The target is a Mn2+-dependent serine/threonine protein kinase from Sulfolobaceae.

Target sequence: MLKDKFFKPVRLYRDPHVAVEIVAELAASRLGSLAGFPVIEVELADLDGRKGIIMEYLPEKATKHSINISEIMEALAFEEVILNVDLKEEHVLAKNGKAYIIDHGHSFNAWKPLYFIQEIVSKRVTRFNLWSDKESFLRGVEKINSIDEKEVRKVVGEAVNDVVSFEVCKLFDDKLAKETIEISSRIFSFRKSILLSLF

Starting nanobody, numbered sequentially along the chain: QVQLQESGGGLVQAGGSLRLSCAASAALSDIDDVGWYRQAPGKERAAAAAADDDGYTDAADSVKGRFTISRDNAKNTVYLQMNSLKPEDTAVYYCAALIGGGWGLLYWGQGTQVTVSS

Structure prediction before any mutation:
Amino acid sequence: MLKDKFFKPVRLYRDPHVAVEIVAELAASRLGSLAGFPVIEVELADLDGRKGIIMEYLPEKATKHSINISEIMEALAFEEVILNVDLKEEHVLAKNGKAYIIDHGHSFNAWKPLYFIQEIVSKRVTRFNLWSDKESFLRGVEKINSIDEKEVRKVVGEAVNDVVSFEVCKLFDDKLAKETIEISSRIFSFRKSILLSLF
Amino acid sequence: QVQLQESGGGLVQAGGSLRLSCAASAALSDIDDVGWYRQAPGKERAAAAAADDDGYTDAADSVKGRFTISRDNAKNTVYLQMNSLKPEDTAVYYCAALIGGGWGLLYWGQGTQVTVSS
């Protein structure tokens, strides 16, 4: 019984993007952690036959007075580079005054057909600005500069392999898995190259 | 806090039907995912059927075509229609709900016994 965890089950529709969404969550969590951003850690879980992801329960909404507000402000660069089109104020939660960013299920190519990615990939996409400013955003860019395309491909590839091995969705076949790695890596590399212009 | 209360269990002959109900103390419109789980004697609890807030459903292979989950948001009630019951369906059936707008806390009912005799 997972009383002290949030759980997000795999969506029930017949669409391979139910798996792409989980890949995006895992990749965002792992890349954010790698770069030192306050993104919540998520893990694959099977709750008695119901597959999904779990994270720690965060009982509070975050505010601009969080202990780690400076890291939250820096993370706007991260949320932009991963093309998180659904970042909202309610996605910044806290425990004991320390804030974390949750819910990256619409990052990278998740739920975005290619033509839509082409329309937005050069634009600022976050709906909430994480209380950020120019100086904080630039510090976030510096953290992202430590991550090259090879590292991104590795992290996304591992996330894809985990989702395939977990058998999240039969429609998420080997071809789509390879495409997800390629598209997600290209999103990151392109957005990194223009990141300074996205504040 | 959310409370879930199951009802409708009992003794039934093989081939028969039962309808389980799960009343929620909070509005089902705030619930992202509902499900029925079962635990047979000596076995681990396993998912039987699930429904999301968009109306999509799924069921375990062992019960697919026989069990149907539904939700009535106006009555704050989740149902499990169980048809063509078999002795191996004998178990304690639990209602579960996820509440929290996508990422949710998991809440469980107390369970109701279903016994299928041959």

All structures here are computed, and every effect on binding is judged from the scores of those modelled interfaces rather than measured.

## Variant 1: position 104

With p.Gly104Asp in CDR3, predicted affinity falls sharply. The binder's Gly104 makes a backbone-to-backbone hydrogen bond with Phe7 in a target strand, whereas the variant has no reliable docking arrangement. Such a close approach probably leaves little room for a side chain.

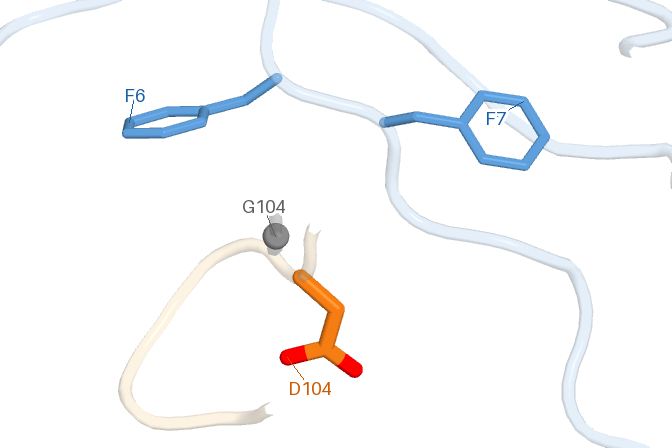
Close-up of p.Gly104Asp, with the old residue in gray, the new side chain in orange and target Phe6 and Phe7 in blue. Throughout, dashed lines are the polar contacts of just the one model drawn; the text goes by what most predictions agree on, which may be fewer bonds.

## Variant 2: position 33

The CDR1 replacement p.Asp33Glu gives a better predicted binder and becomes the running best. Asp33 lies against target Pro9 and forms a salt bridge with target Arg50. Glu33 keeps the bridge but loses the Pro9 contact. Its extra methylene may let the carboxylate reach the arginine more comfortably.

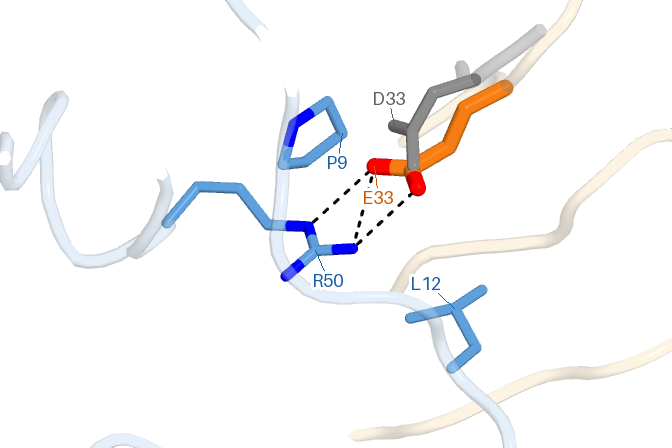
The p.Asp33Glu site with target Pro9, Leu12 and Arg50.

## Variant 3: positions 56 and 103

Together, p.Tyr56Trp and p.Trp103Arg are far inferior by the score. In the running best, CDR2's Tyr56 rests on target Leu12 and Tyr13, while CDR3's Trp103 nestles among target Phe6, Phe7, Lys8, Val42, Ile53, Ile54, Met55 and Asp103. The variant cannot be placed with confidence. Arginine seems ill suited to that largely hydrophobic pocket, but its effect is not isolated.

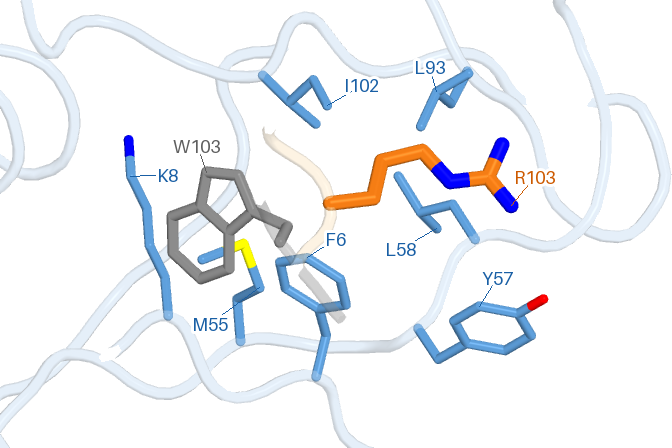
The p.Trp103Arg site with target Phe6, Lys8, Met55, Tyr57, Leu58, Leu93 and Ile102.

## Variant 4: position 56

Applied alone, p.Tyr56Trp lowers predicted affinity steeply. No dependable complex emerges, so this replacement could account for the previous result by itself. The target loop bearing Leu12 and Tyr13 apparently needs more than just an aromatic partner: tyrosine's size, shape or hydroxyl may matter.

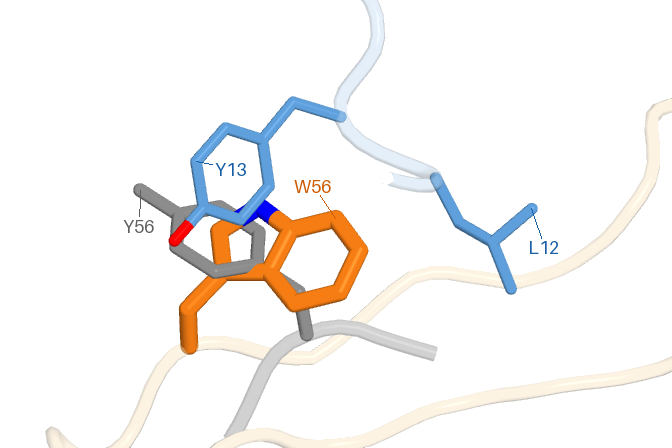
The p.Tyr56Trp site beside target Leu12 and Tyr13.

## Variant 5: positions 56, 104 and 105

Combining p.Tyr56Ile, p.Gly104Ala and p.Leu105Ile makes a much poorer predicted binder. Its placement is uncertain. The replacements affect the ring on target Leu12 and Tyr13, the glycine bonded to target Phe7, and the leucine against target Phe6 and Tyr57. Any of these could be responsible.

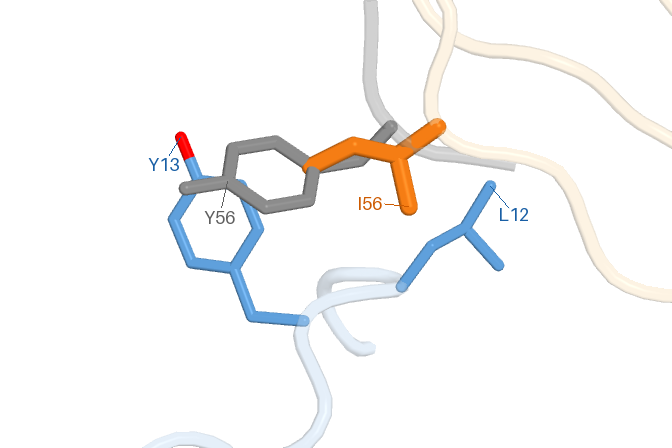
The p.Tyr56Ile site beside target Leu12 and Tyr13.

## Variant 6: position 52

Predicted affinity drops heavily with p.Asp52Phe in CDR2. Asp52 sits against target Leu12, which might seem to invite a hydrophobic residue, yet phenylalanine yields no trustworthy binding mode. The ring may be too bulky, or aspartate may help shape the binder's loop.

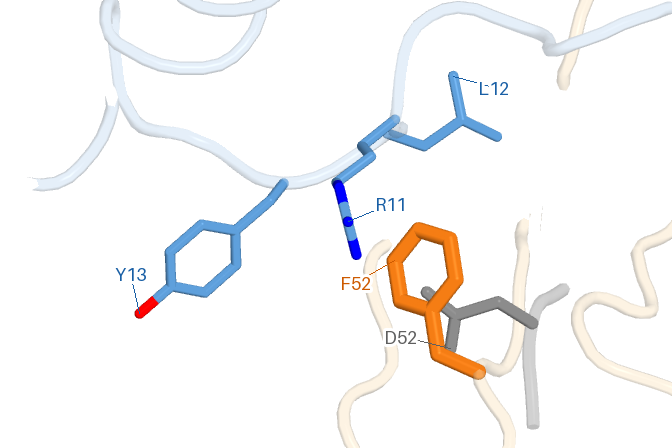
The p.Asp52Phe site with target Arg11, Leu12 and Tyr13.

## Variant 7: position 98

The CDR3 replacement p.Leu98Thr is inferior by the score. Leu98 packs against target Phe7 and Pro9, which Thr98 only grazes. A shorter, more polar side chain probably covers this nonpolar patch less well.

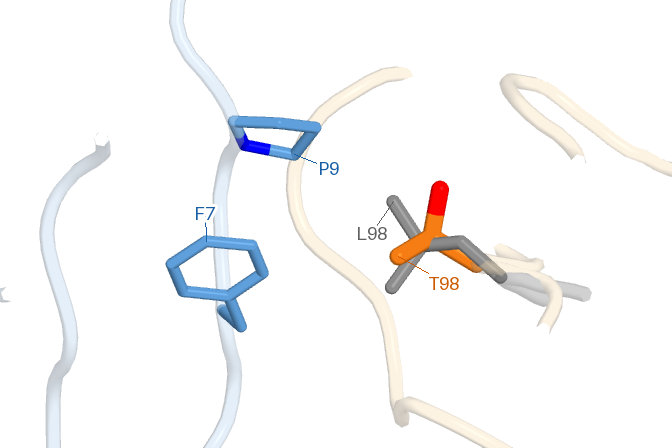
The p.Leu98Thr site facing target Phe7 and Pro9.

## Variant 8: position 32

With p.Asp32Leu in CDR1, predicted affinity rises, and the running best now carries Leu32 and Glu33. Asp32 has no consistent target contact, while Leu32 brushes target Phe7 and Pro9. The binder's Trp103 also loses contact with target Asp103. So light a new contact explains little, though removing a charge beside a nonpolar patch may help.

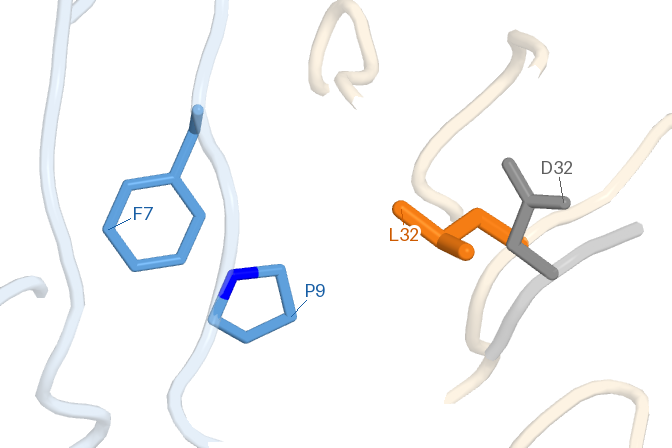
The p.Asp32Leu site near target Phe7 and Pro9.

## Variant 9: positions 52, 98 and 104

The combination of p.Asp52Gly, p.Leu98Glu and p.Gly104Ala is a far poorer predicted binder. It has no convincing docked structure. It removes the side chain touching target Leu12, brings a charge to target Phe7 and Pro9, and adds a methyl beside the backbone bond to Phe7. Each is a plausible liability.

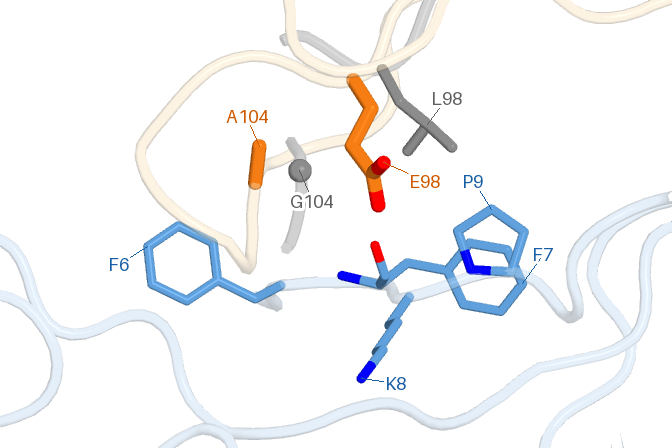
The p.Leu98Glu and p.Gly104Ala sites with target Phe6, Phe7, Lys8 and Pro9.

## Variant 10: position 33

The reversal p.Glu33Asp sends predicted affinity down sharply. In this background, both acids touch target Pro9 and form the salt bridge with target Arg50. The differences lie elsewhere: binder Tyr37 leaves target Arg50, binder Ala50 leaves target Leu12, and binder Lys64 is no longer near the like charge of target Arg14. Perhaps the shorter acid keeps its bridge only by shifting the nanobody, which would fit the earlier preference for glutamate.

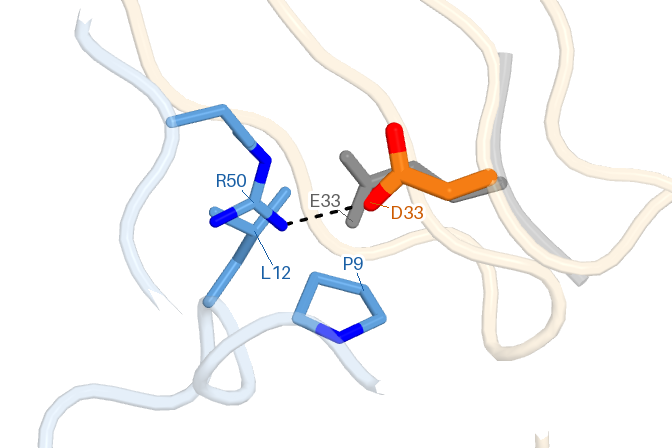
The p.Glu33Asp site with target Pro9, Leu12 and Arg50.

## Variant 11: positions 57, 104 and 105

A variant carrying p.Thr57Ser, p.Gly104Arg and p.Leu105Ile is greatly inferior by the score. No reliable complex is modelled. Thr57 in CDR2 only skims target Leu12, so suspicion falls more on crowding at target Phe7 or altered packing on target Phe6 and Tyr57, though the causes cannot be separated.

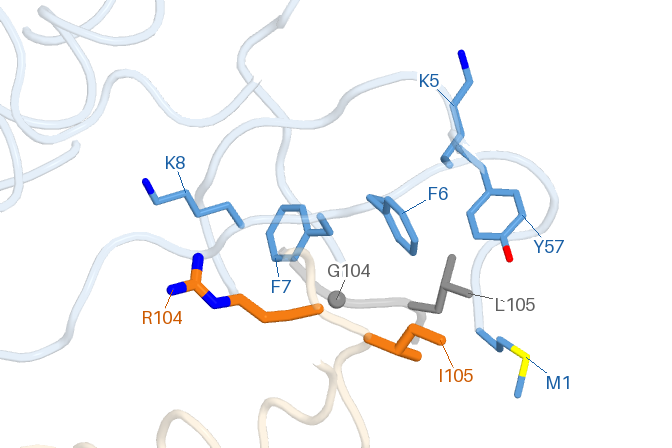
The p.Gly104Arg and p.Leu105Ile sites with target Met1, Lys5, Phe6, Phe7, Lys8 and Tyr57.

## Variant 12: positions 50 and 98

Pairing p.Ala50Phe with p.Leu98Ile produces a better predicted binder, and both join the running best. In CDR2, Ala50 reaches only target Leu12, whereas Phe50 also lies against target Arg50, whose flat guanidinium group can suit an aromatic neighbour. Ile98 keeps the packing on target Phe7 and Pro9 that threonine weakened. Binder Ala47 gains contact with target Gly49, and binder Trp103 regains target Asp103. Neither replacement can be credited alone.

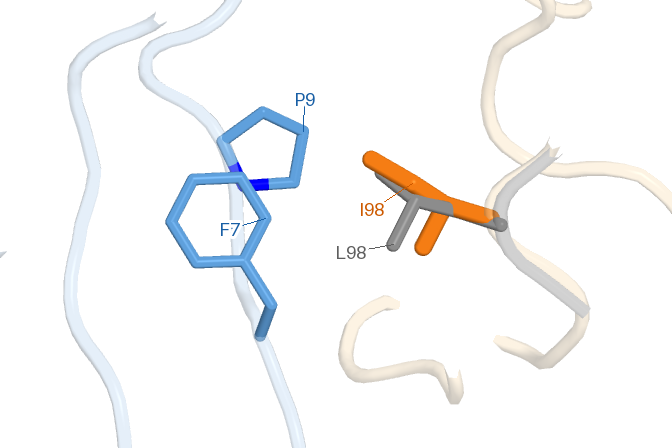
The p.Leu98Ile site facing target Phe7 and Pro9.

## Variant 13: positions 58 and 102

Predicted affinity falls a long way with p.Asp58Tyr and p.Gly102Met. In CDR2, Asp58 lightly touches target Leu12 and Arg14, while Tyr58 packs on Leu12. In CDR3, Gly102 skims target Phe7, Lys8 and Pro9, while Met102 reaches target His91 and Asp103. New hydrogen bonds join binder Tyr37 to the backbone of target Leu47, and binder Asp54 to target Tyr13. These apparent gains leave the fall unexplained.

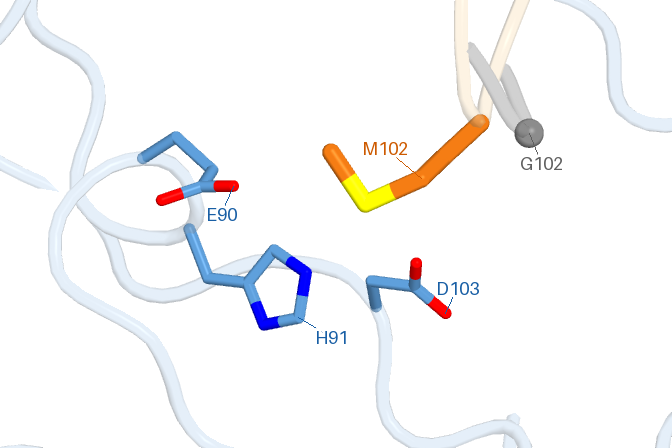
The p.Gly102Met site with target Glu90, His91 and Asp103.

## Variant 14: positions 50, 98 and 104

With p.Phe50Leu, p.Ile98Gln and p.Gly104Asn, the nanobody is a much poorer predicted binder. Its position on the target is unresolved. The ring against target Leu12 and Arg50 is gone, and polar side chains replace both residues 98 and 104 beside target Phe7. Losing the glycine may suffice, but that remains an inference.

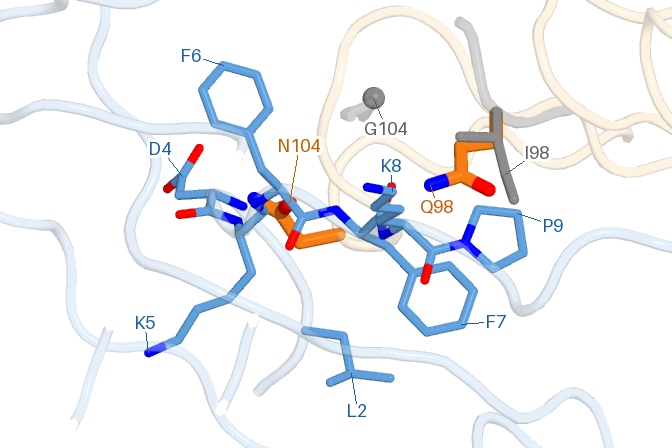
The p.Gly104Asn and p.Ile98Gln sites, overlaid on the earlier design's pose, with target Leu2, Asp4, Lys5, Phe6, Phe7, Lys8 and Pro9.

## Variant 15: positions 56 and 104

The pair p.Tyr56Val and p.Gly104Glu proves far inferior by the score. Again the docking is unreliable. Valine probably covers less of target Leu12 and Tyr13, and glutamate may obstruct the backbone bond to target Phe7. Both positions have already been sensitive to single replacements.

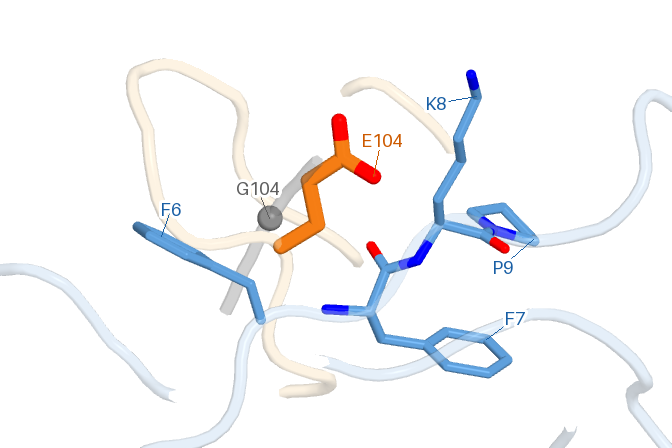
The p.Gly104Glu site, overlaid on the earlier design's pose, with target Phe6, Phe7, Lys8 and Pro9.

## Variant 16: positions 51, 53 and 102

With p.Ala51Val, p.Asp53Pro and p.Gly102Ser, predicted affinity rises, and all three enter the running best. Val51, like alanine, only brushes target Leu12, and position 53 has no lasting contact before or after, so these replacements may act through the shape of CDR2. Ser102 trades glycine's light contacts for a hydrogen bond to target Asp103, a natural partner for a small hydroxyl. Binder Asp54 also bonds to target Tyr13, as it does in the poorer variant 13. No single replacement is established as the cause.

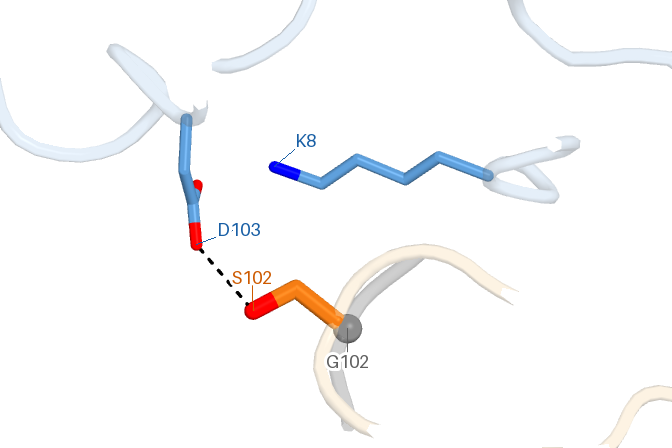
The p.Gly102Ser site with target Lys8 and Asp103.

## Variant 17: positions 32 and 50

Introducing p.Leu32Ile and p.Phe50Lys makes a markedly poorer predicted binder. Ile32 packs on target Pro9, as Leu32 now does. Lys50 still touches target Leu12 and Arg50, but places a positive charge near that arginine. Binder Glu33 loses target Pro9, and binder Ala47 loses both its backbone hydrogen bond with target Asp48 and its contact with Gly49. Repulsion is a likely explanation, although the lysine is not tested alone.

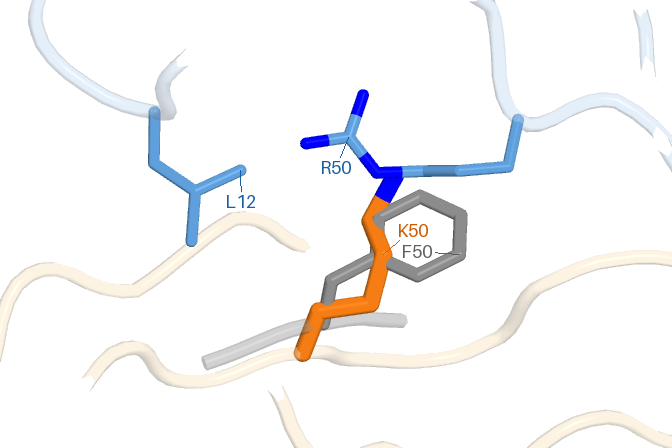
The p.Phe50Lys site with target Leu12 and Arg50.

## The resulting design

The overall best is variant 16, a far better predicted binder than the starting nanobody, with a confidently modelled interface. It carries p.Asp32Leu, p.Asp33Glu, p.Ala50Phe, p.Ala51Val, p.Asp53Pro, p.Leu98Ile and p.Gly102Ser.

Final sequence: QVQLQESGGGLVQAGGSLRLSCAASAALSDILEVGWYRQAPGKERAAAAFVDPDGYTDAADSVKGRFTISRDNAKNTVYLQMNSLKPEDTAVYYCAAIIGGSWGLLYWGQGTQVTVSS

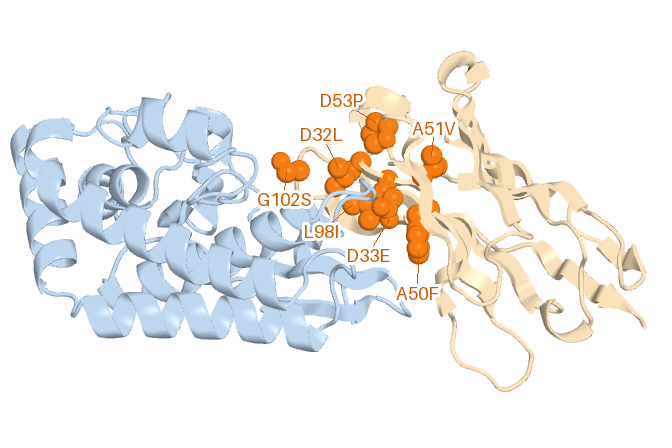
The whole final complex, with the target in pale blue, the binder in pale orange and side chains that differ from the start as orange spheres.

## What this target wants

The predictions favor a CDR3 that lies closely along the target's Phe6 to Pro9 strand. Binder Trp103 fills the hydrophobic pocket, Gly104 bonds to the Phe7 backbone, and Leu105 covers Phe6 and Tyr57, although only the glycine is tested in isolation. Leucine or isoleucine at binder position 98 and leucine at 32 suit the patch around target Pro9. A small hydrogen-bond donor at 102 can reach target Asp103.

Around target Arg50, the models favor glutamate at binder position 33, and the best design adds an aromatic ring at 50. Framework Tyr37, Arg45 and Ala47 hold the neighbouring target Asp48, while CDR2's Asp52, Asp54 and Tyr56 engage the target's Leu12 and Tyr13 loop.

The predictions argue against any side chain at binder position 104, replacing Tyr56, bulk at 52, polar residues at 98 and a shorter acid at 33. Less certainly, they disfavor a positive charge facing target Arg50 or entering the tryptophan's pocket.